# Side-chain swaps in a nanobody against a DUF1952 protein

The target is a DUF1952 domain-containing protein from Chloroflexota: MFERIVRGIPLWLFREYIEQIGAEGKDDGWLHGEGWRARLTQIEDFEIGSLRVGQVRLEFEGEADSVAGAMAALEPKLMRGGG

The starting nanobody, numbered sequentially along the chain: QVQLVESGGGLVQAGGSLRLSCAASGATDSLFLMTWFRQAPGKEREFVAAVIFSDGITTYLPSVKGRFTISRDNAKNTVYLQMSSLKPEDTAVYYCGGLDYYTRRYDLDSFYWGQGTQVTVSS

Predicted complex (target, then binder):
């Protein structure tokens, strides 16, 4: 299982990104792709000065190659704020 | 993965101006923000200013707002702190910090830090 904290992307958009790389939501609270699953959790905001920024915990579970592929597809979306 | 190098510190008289630079190198595409902190002798490191890379939003320590300006040169992955109307209480080591869009570590405070540059304001 891999875990990351991601900043500056709201939970709803983050979910869309995970679905775009091949996941489907199930009633177990996970987004399921082929050979992997991901879970998103809104956590306490990052604060610096007067600025507050949302943070989301991303958890990946599954086959190592499948998780690596999913993260590689996701990474460009995360690094540029969805851009 | 990201290296930060500060420059531009020195000795300046009260009321003077100084510009600090922080050059980022390495995996800089992952940077979410860059920031300046400072630490005076016997005190804890204090937030000074930050800039968010995606939209250029800035925030400042209230006591420096209006006197200090953080800015970014997008072409050079360099962030500046323009300091003016300097006061003796601004004397400190100034540290450049960087924070990624996501952390590869479990904990939430995964800043990259430079080595610091000394600013001394004499009366």
């Amino acid at each position: 299982m891999f875990e990351r904290i991601v900043r500056g992307i709201p939970l709803w958009l983050f979910r869309e990104y995970i679905e775009q790389i091949g996941a489907e939501g199930k009633d177990d609270g996970w987004l399921h792709g082929e050979g992997w699953r991901a879970r998103l959790t809104q956590i306490e905001d990052f604060e610096i000065g007067s600025l507050r920024v949302g943070q989301v915990r991303l958890e990946f579970e599954g086959e190592a190659d499948s998780v690596a592929g999913a993260m590689a597809a996701l990474e460009p979306k995360l690094m540029r704020g969805g851009g | 993965q990201v290296q930060l190098v500060e420059s531009g510190g020195g000795l300046v008289q009260a009321g003077g101006s100084l510009r600090l630079s922080c050059a980022a190198s390495g995996a800089t595409d992952s940077l979410f923000l860059m920031t300046w902190f400072r630490q005076a002798p016997g005190k804890e490191r204090e937030f000074v200013a930050a800039v968010i890379f995606s939209d250029g939003i800035t925030t400042y320590l209230p006591s420096v707002k209006g006197r200090f300006t953080i800015s970014r040169d997008n072409a050079k992955n360099t962030v500046y702190l323009q300091m003016s109307s300097l006061k003796p209480e601004d004397t400190a080591v100034y540290y450049c910090g960087g924070l990624d869009y996501y952390t590869r570590r479990y904990d939430l405070d995964s800043f990259y830090w430079g080595q610091g540059t000394q600013v001394t304001v004499s009366s």

All structures and binding changes here are computed, not measured in the lab.

## 1. Y101L/Y102F/R104T

In the binder's CDR3, Y101 pairs backbones with target R7 and lies against M79 and R80. Y102 rests on the target's R4, V6 and helix, hydrogen-bonding to E75, which also forms a salt bridge with binder R104. The swaps loosen the predicted grip. No reliable pose emerges, though losing both polar links to E75 may contribute.

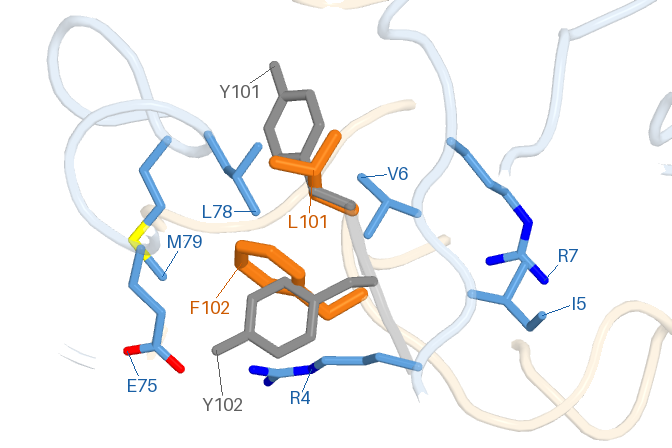
Y102F and Y101L near target R4, R7, E75 and M79, with old side chains gray, new ones orange and target residues blue. Only one of the repeated predictions is pictured each time, with dashes for its possible hydrogen bonds; the text counts only contacts that most of the models share.

## 2. D29Y/L33V

In CDR1, D29 grazes target M79 and L33 leans on target F46. When these swaps enter the parent, modelled binding weakens. The pose is uncertain, but the shorter valine may fall short of the hydrophobic surface.

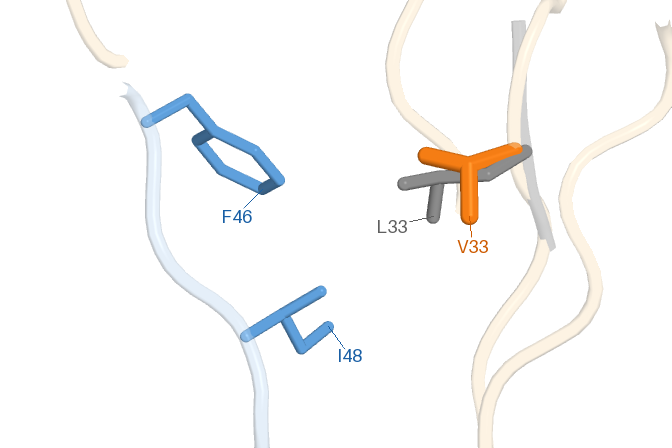
L33V, overlaid on the parent's pose, with target F46 and I48.

## 3. F32I/Y101E

CDR1's F32 sits against target V53, while Y101 lies along target R7, M79 and R80. This pair greatly weakens predicted binding. With no dependable pose, the loss cannot be traced to either ring's removal or to the new charge.

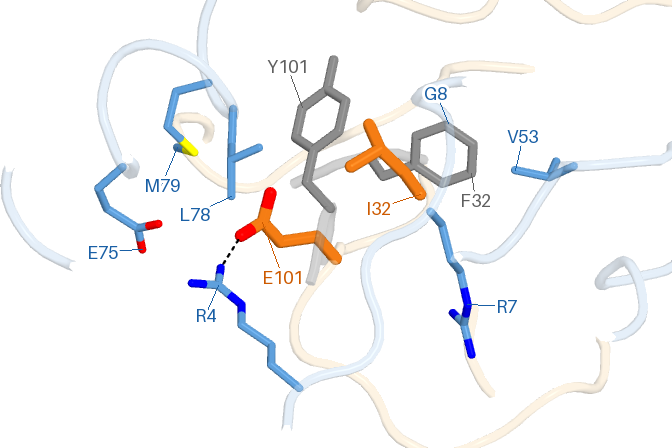
Y101E and F32I with target R7, V53 and M79.

## 4. D29V/T59I

D29 is peripheral, whereas T59 in CDR2 hydrogen-bonds to target S50 and touches L51. The mutant's computed hold is looser. Its placement is unresolved, but isoleucine lacks the hydroxyl that probably secures this target loop.

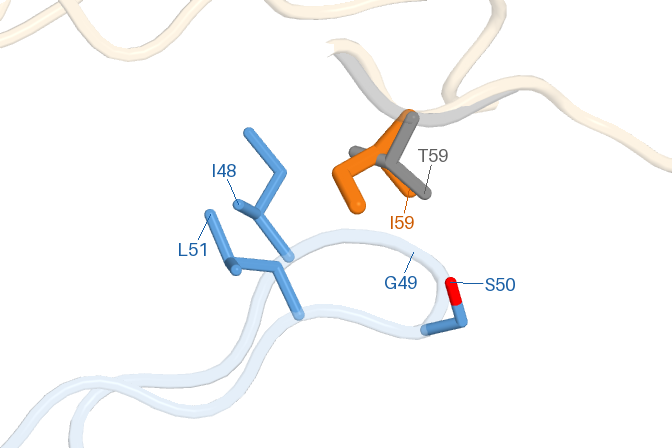
T59I, overlaid on the parent's pose, with target S50 and L51.

## 5. Y102K/Y106N

Y102 covers target V6 and neighboring helix residues, and Y106, also in CDR3, touches target E3. With both replaced, predicted binding drops. There is no trustworthy pose, though a charged lysine seems a poor match for the largely hydrophobic patch around V6.

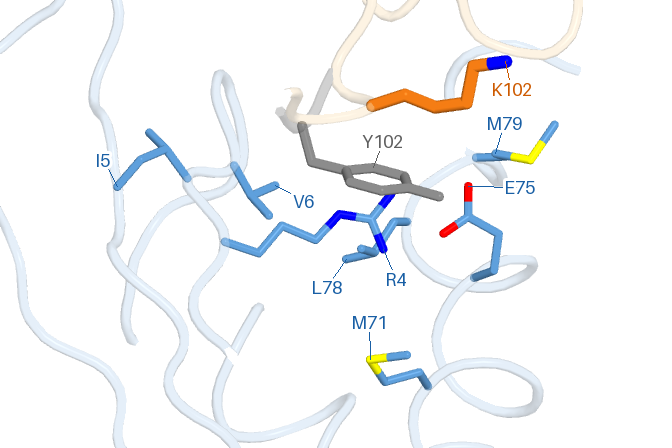
Y102K with target R4, V6, M71 and E75.

## 6. D29S/L99P

Alongside the marginal D29, this mutant changes CDR3's L99, which nestles against target R7 and F46. The swaps weaken modelled binding and leave the docking unclear. Proline could both sacrifice that packing and distort the loop.

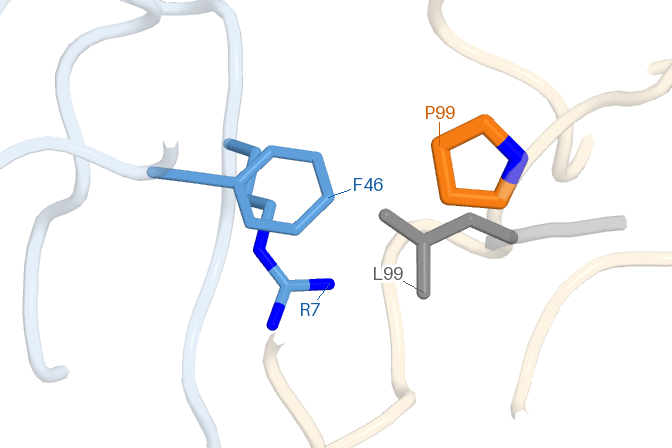
L99P with target R7 and F46.

## 7. D29N/D100N/Y101R

D29 skims target M79, and CDR3's D100 and Y101 hold target R7 through their backbones. The predicted grip stays about the same, so the parent stands. The backbone bonds survive, which may explain the tolerance. R101 lacks tyrosine's packing but adds a bond to the target R7 backbone, and binder R105 gains a salt bridge with target E3.

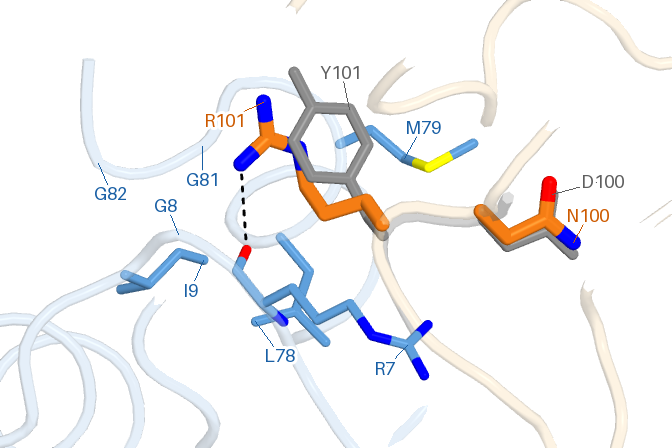
Y101R and D100N with target R7, G8 and M79.

## 8. F32L/Y102I

F32 touches target V53, and Y102 spans the target's strand and helix. When both rings become aliphatic, predicted binding improves, and this mutant becomes the parent. L32 now lies against target R7, while I102 keeps target R4 and V6 but gives up the helix, E75 bond included. Smaller side chains may seat better along the strand, though neither swap is tested alone.

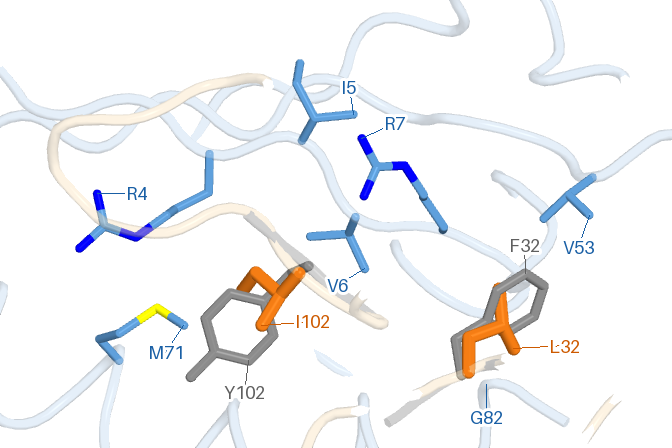
Y102I and F32L with target R4, V6, R7 and V53.

## 9. Y101F/I102Y

In the new parent, Y101 pairs backbones with target R7 and I102 rests on target R4 and V6. These swaps weaken computed binding. F101 adds packing on target L78 and M79, and Y102 keeps isoleucine's partners, so the contacts do not explain the decline.

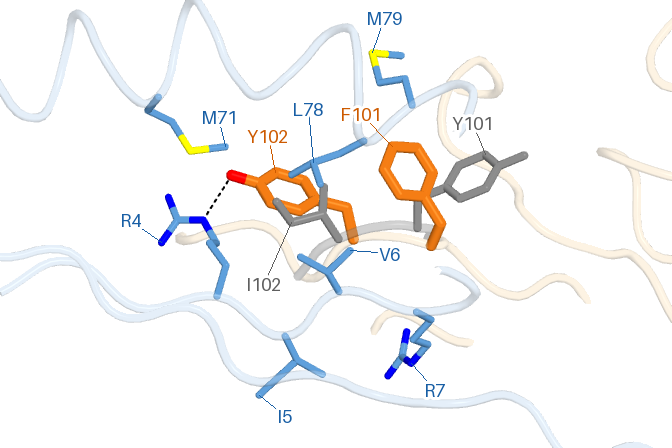
Y101F and I102Y with target R4, V6, L78 and M79.

## 10. D55A/T59I/R105Q

CDR2's D55 has no stable partner, T59 bonds to target S50, and CDR3's R105 lies against the like-charged target R4. The predicted grip loosens sharply, with no convincing pose. The missing T59 hydroxyl is again a suspect, although the other swaps may matter.

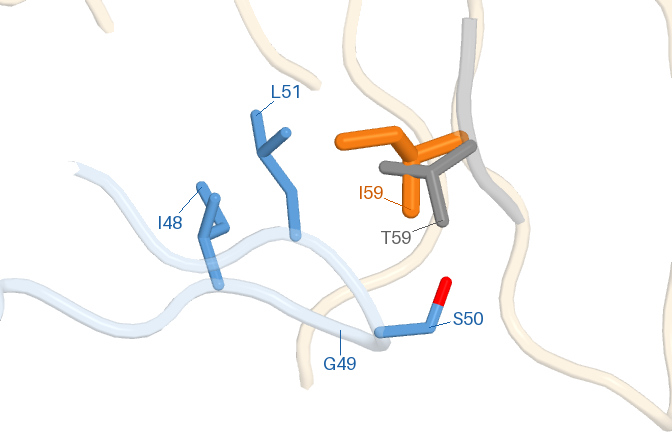
T59I, overlaid on the parent's pose, with target G49, S50 and L51.

## 11. Y101R/Y106N

Y101 makes its backbone link to target R7, while Y106 now has no lasting contact. With these swaps, modelled binding improves, and both are carried forward. R101 keeps the link, N106 stays free, and binder R104 settles against target R4. Such modest changes give no clear reason for the gain.

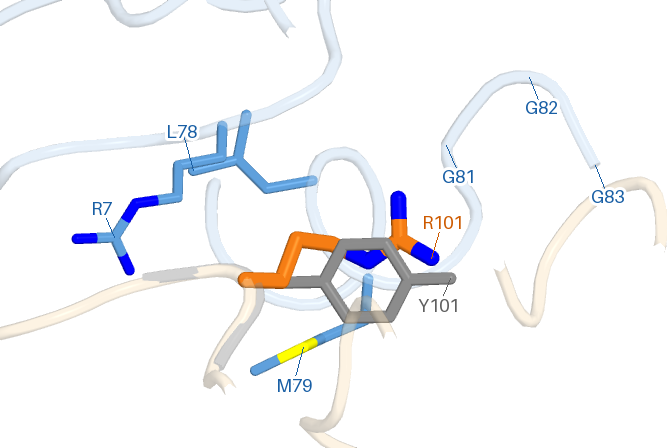
Y101R with target R7, L78 and M79.

## 12. L32V/L99H

Both leucines flank target R7, with L32 also reaching target V53 and L99 reaching target F46. Replacing them greatly weakens predicted binding. The pose is unreliable, but a shorter valine and a polar histidine plausibly fit this nonpolar packing less well.

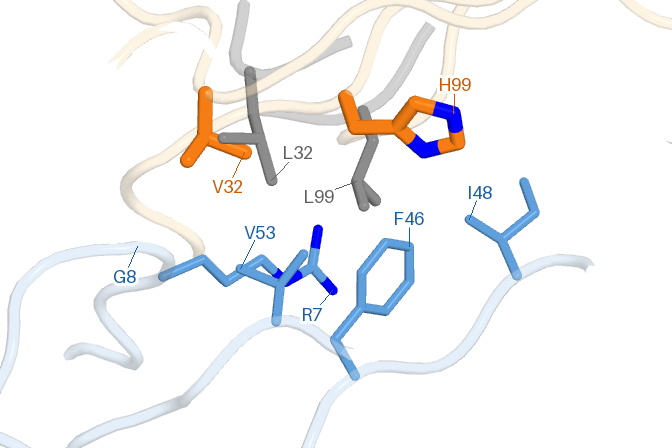
L99H and L32V with target R7, F46 and V53.

## 13. T59F/N106Y

T59 bonds to target S50 and touches L51, while N106 has no steady partner. The computed hold becomes much looser. F59 keeps target L51 but loses the S50 bonds, Y106 finds no partner, and binder L32 leaves target R7. This fits a need for the hydroxyl, though undoing Y106N may also cost something.

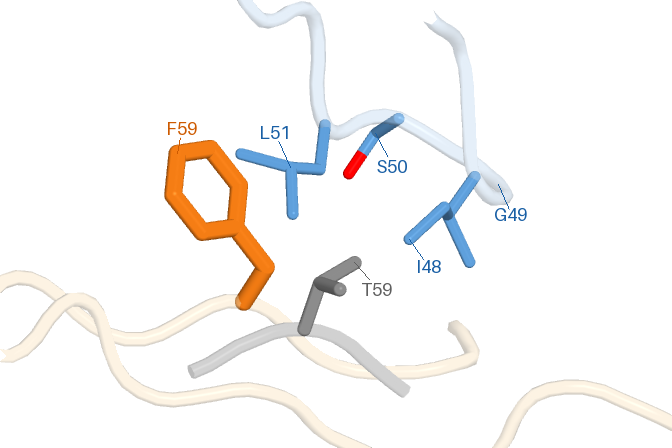
T59F with target I48, S50 and L51.

## 14. A50W/L108A

CDR2's A50 only brushes target I48, and CDR3's L108 lightly contacts target R7, I43, F46 and Q55. When both are swapped, predicted binding falls. W50 reaches target L51 and binder S110 bonds to target R7, but A108 loses touch. Tryptophan may crowd the loop, or leucine's light contacts may matter collectively.

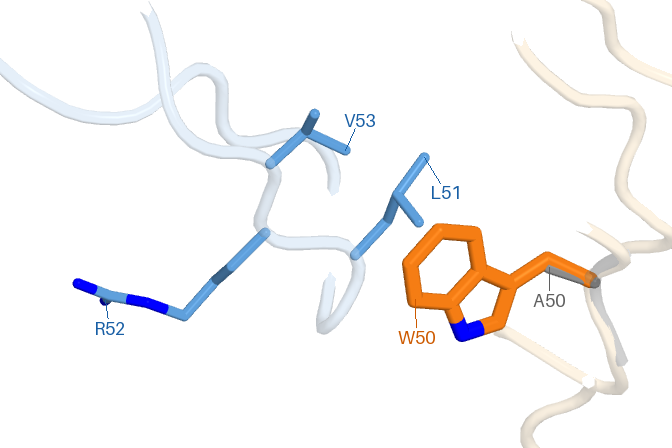
A50W, with the parent overlaid on the new pose, beside target L51, R52 and V53.

## 15. R101T/I102F

R101 pairs backbones with target R7, and I102 now contacts target R4, V6, L78 and M79. This pair weakens modelled binding severely. The pairing persists and F102 also reaches target E75, but binder R104 comes away from target R4. As in mutant 9, a ring at 102 may seat the loop less well.

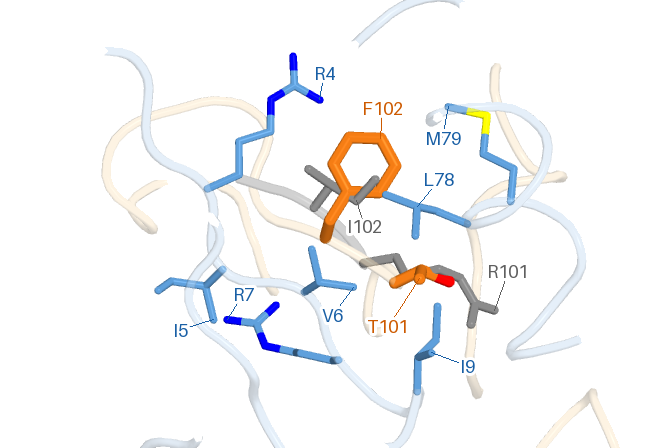
I102F and R101T with target R4, V6, R7 and L78.

## 16. D29T/T103V/R104E

D29 grazes target M79, CDR3's T103 pairs backbones with target I5, and R104 sits beside the similarly positive target R4. The predicted grip tightens, making this the parent. E104 forms a salt bridge with target R4, V103 keeps its pairing and adds packing on target R7, and T29 has no steady contact. Charge reversal and extra nonpolar contact probably outweigh binder R105's new proximity to target R57, though their shares are unknown.

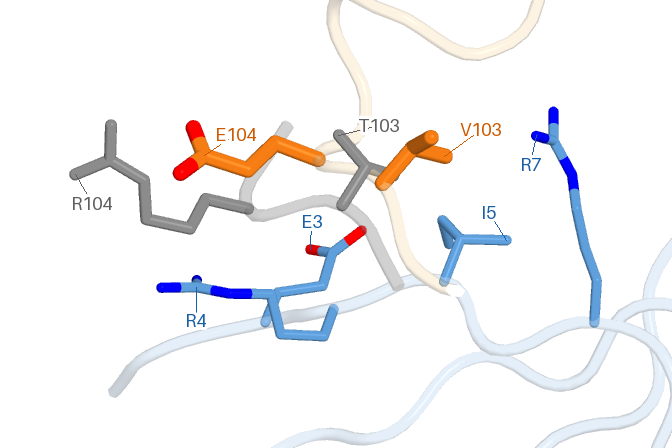
T103V and R104E with target R4, I5 and R7.

## 17. L33I/D100L

L33 now rests on target L51, and D100's backbone bonds to target R7. With these swaps, computed binding falls steeply. I33 shifts to target V53, L100 disengages, and the binder's L32, F47 and L99 lose packing despite gains at I52 and R101. The spread of changes suggests the binder is reseated.

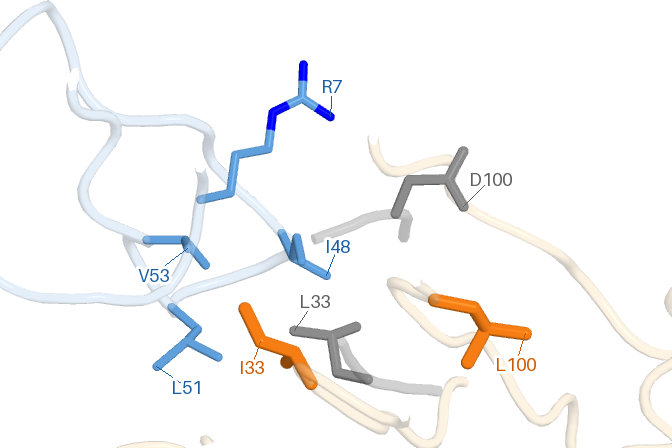
L33I and D100L with target R7, L51 and V53.

## What the predictions favor

The best design is mutant 16, which carries D29T/F32L/Y101R/Y102I/T103V/R104E/Y106N and is predicted to bind far better than the start, with a confidently modelled interface: QVQLVESGGGLVQAGGSLRLSCAASGATTSLLLMTWFRQAPGKEREFVAAVIFSDGITTYLPSVKGRFTISRDNAKNTVYLQMSSLKPEDTAVYYCGGLDRIVERNDLDSFYWGQGTQVTVSS

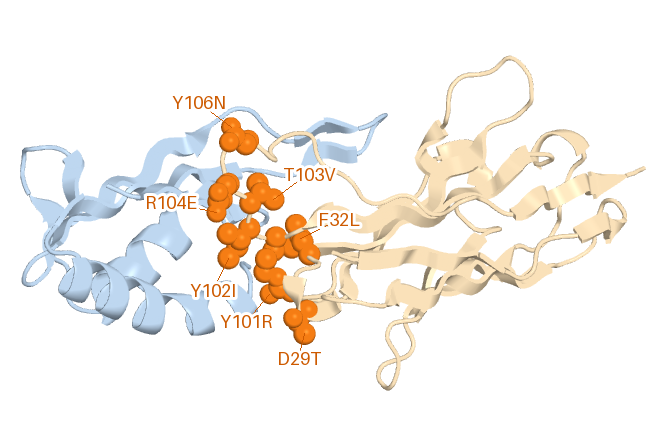
The final complex, target pale blue and binder pale orange, with side chains that differ from the start as orange spheres.

The predictions favor a CDR3 running along the target's R4–R7 strand, with backbone bonds from binder positions 100, 101 and 103. The preferred side chains are aspartate at 100, arginine at 101, isoleucine at 102 against target V6 and L78, valine at 103 over target I5, and glutamate at 104 facing target R4. Binder R105 complements target E3.

The target's F46, I48, L51 and V53, together with R7, favor nonpolar cover from binder L32, L33, L99, L108 and F111, supported by framework F37, F47 and W113.

The substitutions to avoid are a ring in place of I102, bulk at 50, and replacement of those leucines or of T59, although T59 is not among the final design's main contacts. Every mutant changes several residues, so these preferences remain inferences from combinations.